A nanobody against a CGNR zinc finger protein

Let's begin with a tryptophan. It sits on a helix of our target, a CGNR zinc finger domain-containing protein from Actinomycetota, with small alanines beside it and a loop rich in aspartates nearby. That is the site our nanobody faces. Everything you will hear about structures and binding is a model's informed guess, and none of it has been measured.

Here is the target, possibly one domain of the full protein: MLVQAFVNTLDVEDDADSLQRSSDLSAWLAAAGLGAADAALDAADLTAAVALRETLRAALRRHHDPADDVLTLNGPPLRLGFDGDGRPFVLGDGEGKGAGAGLARLLDIVVTAAAEGTWERLKVCPEQRCQWAFYDASRNRSGTWCSMAVCGSRVKMRAYRARQASTSA

And here is the starting nanobody: EVQLVESGGGLVQAGGSLRLSCAASGSISRIVVMGWYRQAPGKQRVVVASILGGSYIYYSNSVKGRFTISRDNAKNTVYLQMNSLKPEDTAVYYCWLWGLVSNQYWGQGTQVTVSS

The two are predicted to dock like this:
């Protein structure tokens, strides 16, 4: 779910991005409990966060559009930590003043979801213009659309407009 | 344009409860974050509770287990139920909404005072 919210800071169809400035990233990370609201982030932090977001979007597309190549993210070093119950988790560099710790926490959530078998329930809408991230809560993991009311309506309107354009020719 | 109106603050004794409401007016697109901040005297504004992407809920450690954030989509309203209030919860509480196009909207704030 938090990864879903992160990927959805960009609406691909409307080209609307909530993460335009490093201060937007600070506010988002604070709202997620992944950083301080007054953290002084820079352009490199924002670039890293946007790269992670789009790498995650691409990874989620692979759930319906597999490929043979490996997606990788070049980022700060990650380390393995163990909590008070001995459970492993992913650590960022921890000492940086940037976004690294918060982004490492997002990666830990991804790894945990994969280990728990819930990663395949997180999907992006297969409509190329949409690509909105959604959680497939259906019993057999067969959910396809992010929202029929939203995405279906957009598909209907595009089909209607295409028919109108071809009939006026 | 979105306008936010908070209500429900006031004076309460320690151990008491308050329910804050924030009604949003205007045209609201997809919401990135909505939630509550607070600012104690002489301190910076900090996150209390938030809903990200319409479904993920975060609580700060200081309020976890005592406060509950919720949303009524039909009324475009977000709530903060505050139980087991402590004097350290005394602050101005701000409603906060962040729309898809990087527009962040803040309410005017509502005072919560918890007496010992």
């Amino acid at each position: 779910m938090l990864v879903q919210a992160f990927v959805n800071t960009l609406d691909v169809e409307d080209d609307a991005d909530s993460l335009q400035r490093s201060s937007d990233l600070s506010a988002w990370l604070a709202a997620a409990g992944l950083g301080a609201a007054d953290a002084a982030l820079d352009a490199a932090d924002l670039t890293a966060a946007v790269a992670l977001r789009e790498t995650l979007r691409a990874a989620l597309r692979r759930h319906h559009d597999p490929a043979d190549d490996v997606l990788t993210l070049n980022g700060p070093p990650l380390r393995l930590g163990f909590d008070g119950d001995g459970r492993p988790f992913v650590l960022g560099d921890g000492e940086g003043k940037g976004a690294g710790a918060g982004l490492a926490r997002l990666l830990d959530i991804v790894v945990t979801a994969a280990a728990e078998g819930t990663w395949e329930r997180l999907k992006v809408c297969p409509e190329q213009r949409c690509q909105w991230a959604f959680y497939d809560a259906s019993r057999n993991r067969s959910g396809t659309w992010c929202s029929m009311a939203v995405c279906g309506s957009r598909v209907k309107m595009r089909a209607y407009r295409a028919r109108q354009a071809s009939t006026s020719a | 344009e979105v306008q936010l109106v908070e209500s429900g603050g006031g004076l309460v004794q320690a151990g008491g409860s308050l329910r804050l409401s924030c009604a949003a007016s205007g045209s609201i697109s997809r919401i990135v974050v909505m939630g509550w901040y607070r600012q104690a005297p002489g301190k910076q504004r900090v996150v209390v509770a938030s809903i990200l992407g319409g479904s993920y809920i975060y609580y700060s450690n200081s309020v976890k287990g005592r406060f509950t954030i919720s949303r009524d989509n039909a009324k475009n309203t977000v709530y903060l139920q505050m139980n087991s209030l402590k004097p350290e919860d005394t602050a101005v509480y701000y409603c906060w909404l962040w729309g898809l196009v990087s527009n962040q909207y803040w309410g005017q704030g509502t005072q919560v005072t918890v007496s010992s």

Numbering runs sequentially along each chain, with no antibody scheme. Our tryptophan is target W28, and the neighboring alanines are A27, A30, A31 and A32. The binder covers this helix with V33 from CDR1, framework V47, S50, L52 and Y58 from CDR2, and W96 and W98 from CDR3. Binder R30 forms a salt bridge with target D11. Mutations are always in the binder, and each design is compared with the best so far, which I'll call the reference.

We begin with L52Q and Y58M, a pair predicted to be severely damaging. In the reference, L52 rests against target W28, A31 and A32, and Y58 against A32 and G33. Now the model cannot place the binder reliably. A polar amide may suit that greasy patch poorly, and methionine lacks the ring's flat face.

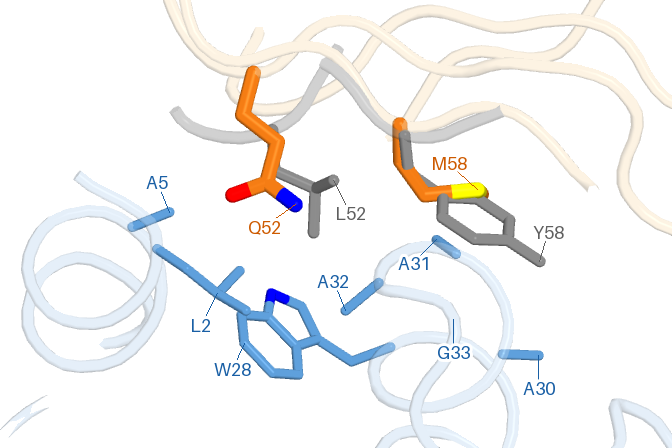
L52Q and Y58M laid onto the reference pose near target W28, A31, A32 and G33, with old side chains gray, new ones orange and target residues blue. These views use one predicted model apiece and draw its polar contacts as dashes; a bond that most other predictions lack is treated as absent in the text.

L52I with Y56F is disfavored by the calculation. Isoleucine keeps the leucine's partners and adds target A5. Y56 lies against target M1 and L2, whereas phenylalanine holds only L2. Either the missing hydroxyl or the altered branching could be responsible.

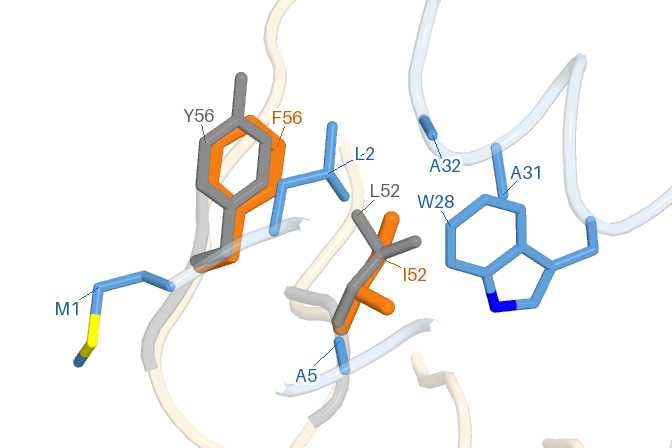
L52I and Y56F with target M1, L2, A5, W28, A31 and A32.

Next, Y58L and W96V are predicted to diminish binding sharply. The original rings cover target A32 and G33, and A31, respectively, and without them no dependable pose emerges. Such small target residues leave a shallow surface, which broad rings may cover better than branched chains.

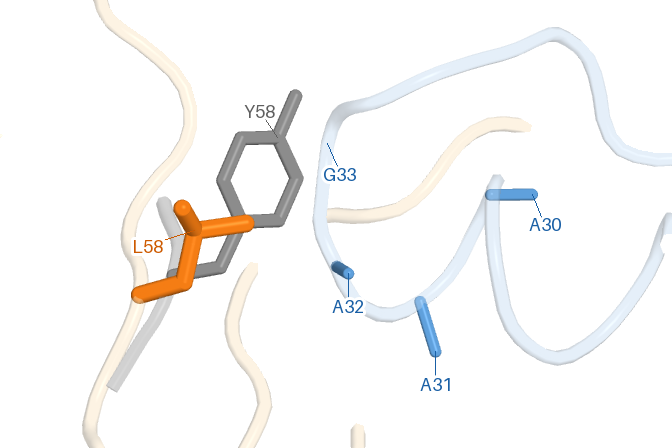
Y58L beside target A30, A31, A32 and G33.

Combine V33L with Y58W, and the prediction is strongly deleterious. Both enlarge residues that touch the target's helix, V33 at A31 and Y58 at A32 and G33, and the binder's placement becomes uncertain. Crowding is a plausible reason.

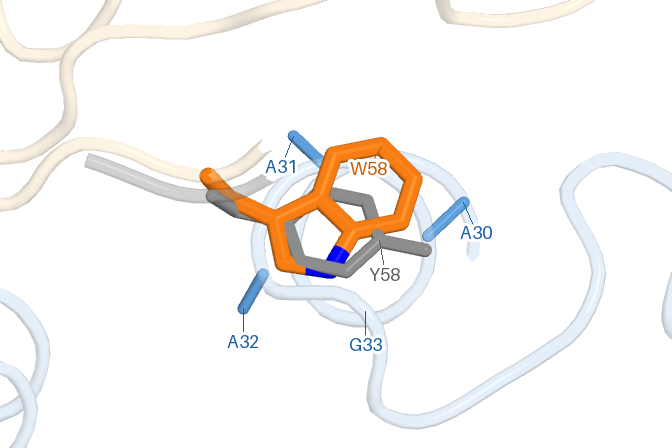
Y58W beside target A30, A31, A32 and G33.

The calculation disfavors L52V with S102Y. The shorter valine still meets target W28 and A31 but loses A32. In CDR3, tyrosine trades the serine's hydrogen bond to the target S18 backbone for contact with Q20. Either loss could matter.

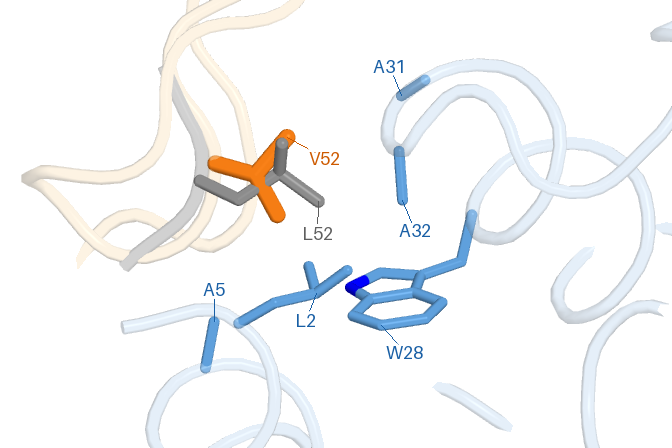
L52V with target L2, A5, W28, A31 and A32.

Y56R together with S102N is predicted to be very damaging. We replace the ring against target M1 and L2 and the serine bonded to S18, and the model finds no convincing complex. A positive charge may be unwelcome beside those hydrophobic residues.

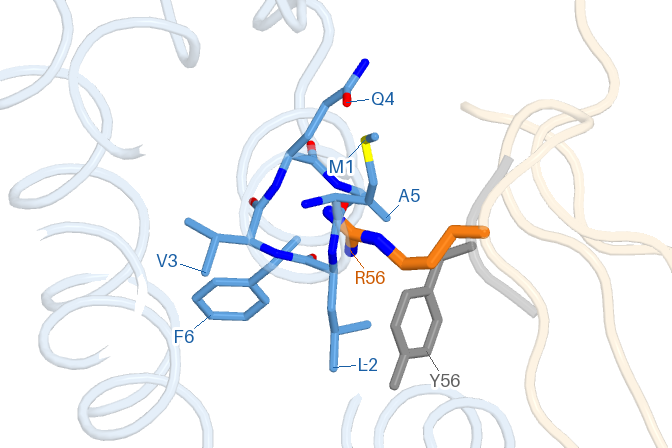
Y56R laid onto the reference pose, near target M1, L2 and Q4.

Now take L52Y with Y58M, which is heavily disfavored. No trustworthy pose remains to show new contacts. Tyrosine may be too bulky for the leucine's place at target W28, A31 and A32, but Y58M also appeared in our opening design and could explain both results.

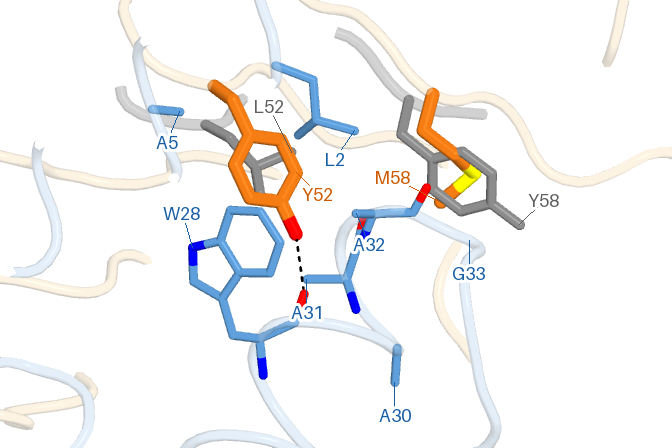
L52Y and Y58M near target W28, A31, A32 and G33.

Y56H and Y58R are predicted to diminish binding greatly. The tyrosines that meet target M1, L2, A32 and G33 both become more polar, and the arrangement is left unresolved. Those target side chains offer no charged or polar partner, which may be why.

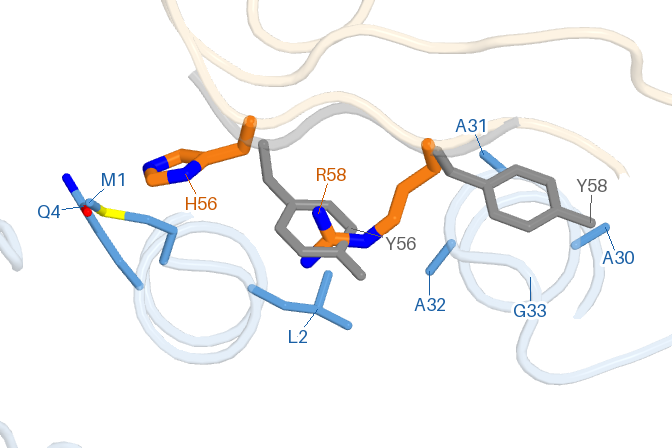
Y56H and Y58R laid onto the reference pose, near target M1, L2, A32 and G33.

For Y56K with V101H, the prediction is severely deleterious, and the model cannot settle on a pose. V101 only grazes target A16 and Q20, so I lean toward the lysine at M1 and L2 as the cause, though the histidine may contribute.

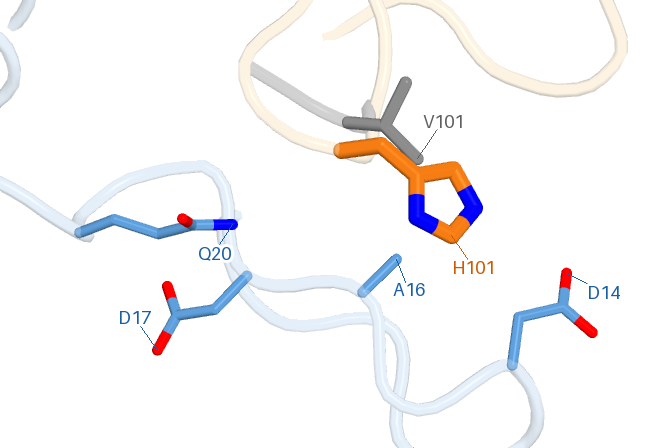
V101H near target D14, A16, D17 and Q20.

Y56F with Y58D is strongly disfavored by the calculation. The tyrosines' contacts at target M1, L2, A32 and G33 give way to an undefined interface. Y56F was compatible with a pose earlier, so suspicion falls on aspartate, a short, charged group facing a nonpolar surface.

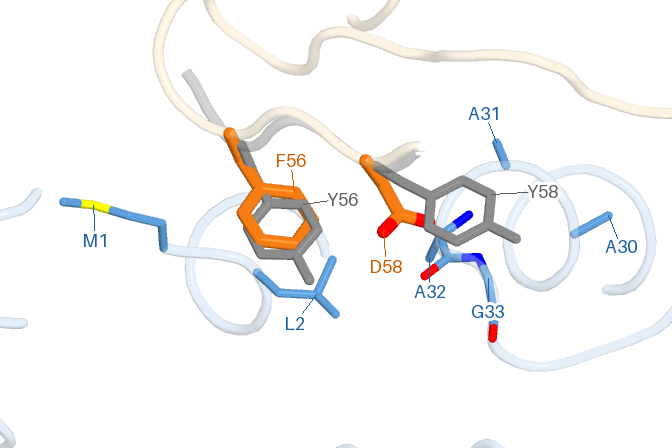
Y56F and Y58D laid onto the reference pose, near target M1, L2, A32 and G33.

V101T and N103A, both in CDR3, are predicted to be beneficial. The valine's faint touch on target A16 and Q20 disappears, and position 103 has no lasting contact before or after. The contacts don't explain this gain. Both mutations go into the new reference.

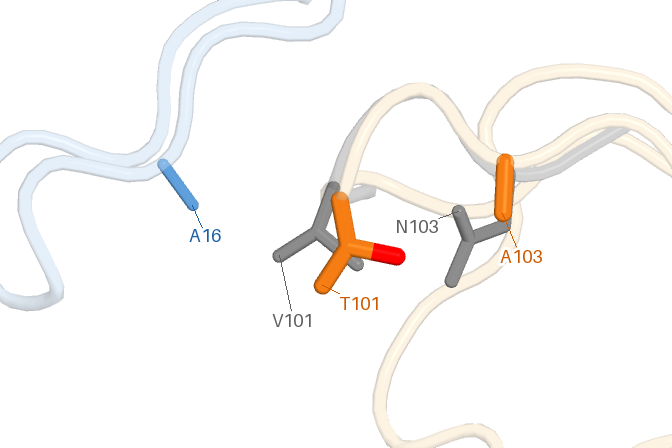
V101T and N103A, with target A16.

On that background, V33I with S102V is predicted to be highly damaging. Isoleucine adds target W28 to the valine's contact with A31. Position 102, by now only brushing the target around S18 and D24, loses touch, and binder R30 loses its salt bridge to D11. Added bulk against the helix may disturb contacts farther away.

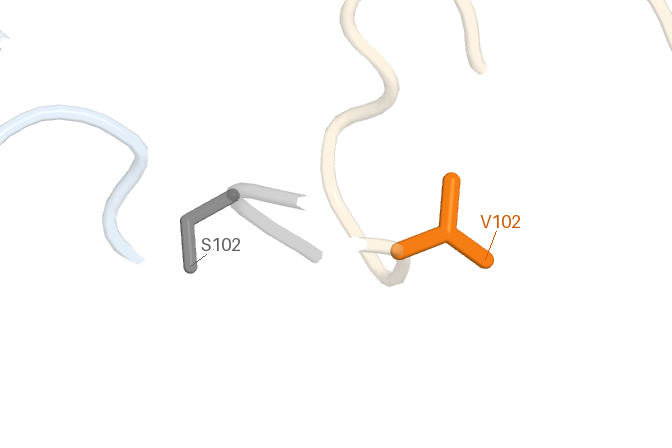
S102V, with the old binder laid onto the new pose and no target residue close enough to draw.

V32N with W98L is predicted to boost binding. V32 simply leans on target S18, while asparagine also hydrogen-bonds to it and reaches T9. Leucine keeps the tryptophan's contacts with target S18 and W28, giving up D24 and A27. Elsewhere, binder R30 leaves target W132 and gains a salt bridge to D14, and the binder's G99 backbone bonds to S18, though V33 and L100 loosen their hold on A31 and D11. Perhaps a smaller side chain lets the polar groups settle together. We carry both mutations forward without knowing their separate shares.

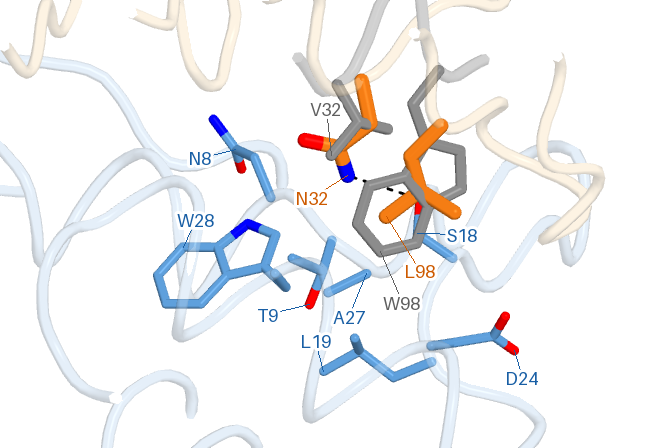
V32N and W98L with target T9, S18, D24, A27 and W28.

The calculation strongly disfavors V33F with L98M. V33 only skims target W28 and A31, whereas phenylalanine presses on both and on A32, and methionine adds T9 to the leucine's contacts. But the pose shifts. Despite some new contacts, the binder loses the N32 bond to S18 and the R30 bridge to D14. Extra packing seems a poor trade for those polar links.

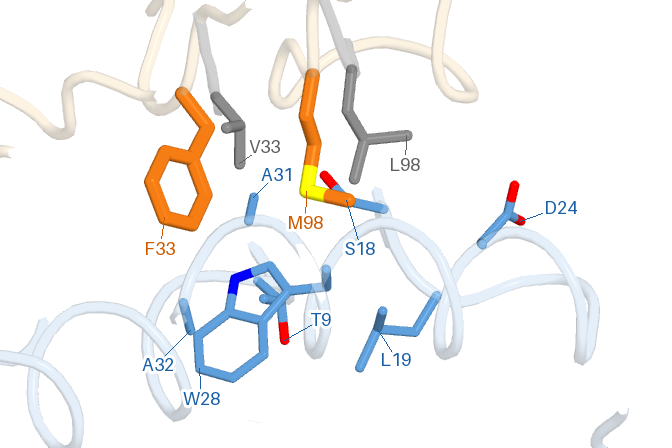
V33F and L98M with target T9, S18, W28, A31 and A32.

G54D and L100M are predicted to be advantageous. Glycine has no steady partner, and aspartate only just reaches target Q4 and W132. Methionine preserves the leucine's backbone hydrogen bonds with target D17 and S18 and adds contact with D11, while binder Q104 gains a bond to the S23 backbone. A flexible chain may fit this loop well, though neither mutation is tested alone. This becomes the reference.

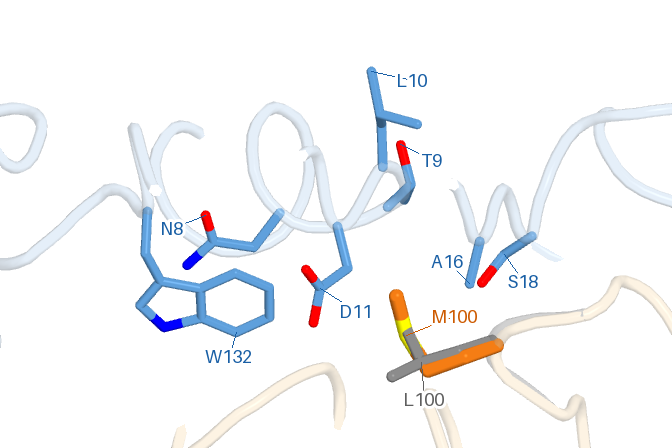
L100M with target T9, D11, A16, S18 and W132.

D54H with S102G is predicted to be neutral. Histidine drops the aspartate's marginal contacts. S102 now lies against target S18 and Q20 and hydrogen-bonds to D24, while glycine merely brushes them. Apparently neither side chain is essential here, unless the effects cancel. The reference stays.

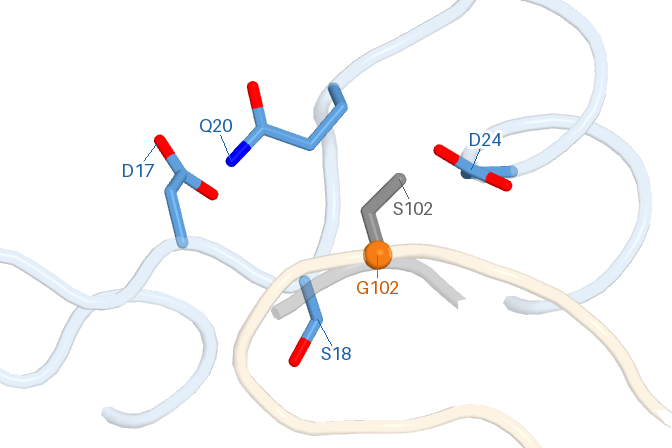
S102G with target D17, S18, Q20 and D24.

N32S with L52A is predicted to diminish binding drastically. Serine loses the asparagine's hold on target S18, and alanine abandons W28, A31 and A32, scarcely reaching A5. Binder R30 and I31 pick up contacts, but the backbone bonds from G99 to target S18 and from M100 to D17 go. Both replacements are probably too short.

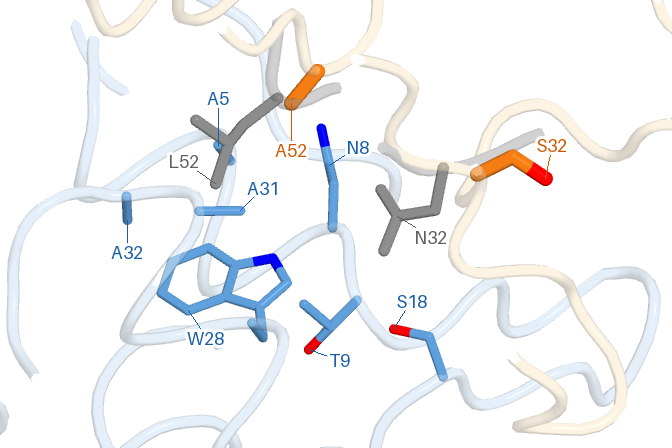
N32S and L52A with target A5, S18, W28, A31 and A32.

R30E with G99S is predicted to be profoundly deleterious. In the reference, R30 pairs with target D11 and D14, and the G99 backbone bonds to S18. Now no credible pose is found. Glutamate would be expected to repel those aspartates, and serine may crowd the backbone contact.

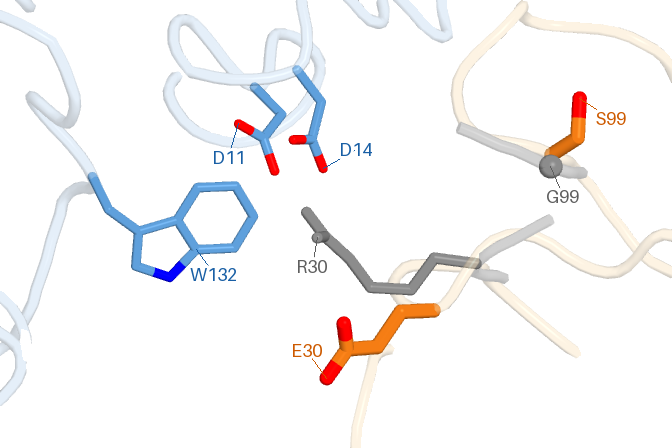
R30E and G99S laid onto the reference pose, with target D11, D14 and W132.

So the best design carries V32N, G54D, W98L, L100M, V101T and N103A. The calculation favors it over the start by a wide margin and models its interface with confidence.

Its sequence is: EVQLVESGGGLVQAGGSLRLSCAASGSISRINVMGWYRQAPGKQRVVVASILGDSYIYYSNSVKGRFTISRDNAKNTVYLQMNSLKPEDTAVYYCWLLGMTSAQYWGQGTQVTVSS

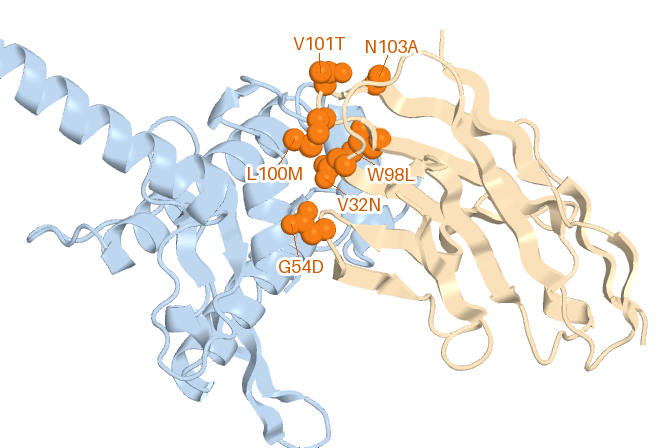
The final complex, with the target pale blue, the binder pale orange and side chains that differ from the start as orange spheres.

What does this target want? Mutations came in pairs, so any single preference is an inference. Over the helix bearing target W28 and A31, the predictions favor a fitted hydrophobic cover: leucines at binder 52 and 98, V47 and W96 against the alanines, and S50 bonding to the A31 backbone. They favor tyrosine at binder 56, against target M1 and L2, and at 58, against A31 to G33. Every design that replaces Y58 loses a reliable pose.

Along the target's acidic loop, they favor arginine at binder 30 for D11 and D14, asparagine at 32 for S18, and glycine and methionine at 99 and 100, with their backbones bonded to the loop. Binder Q104 and Q44 add hydrogen bonds at target S23, D24 and D38. Binder positions 54 and 102 look more forgiving, at least toward histidine and glycine.

Finally, the predictions argue against enlarging binder V33, altering L52, putting charges in place of the two tyrosines, or turning position 30 acidic. They favor packing that covers the helix while leaving the polar links to the loop intact.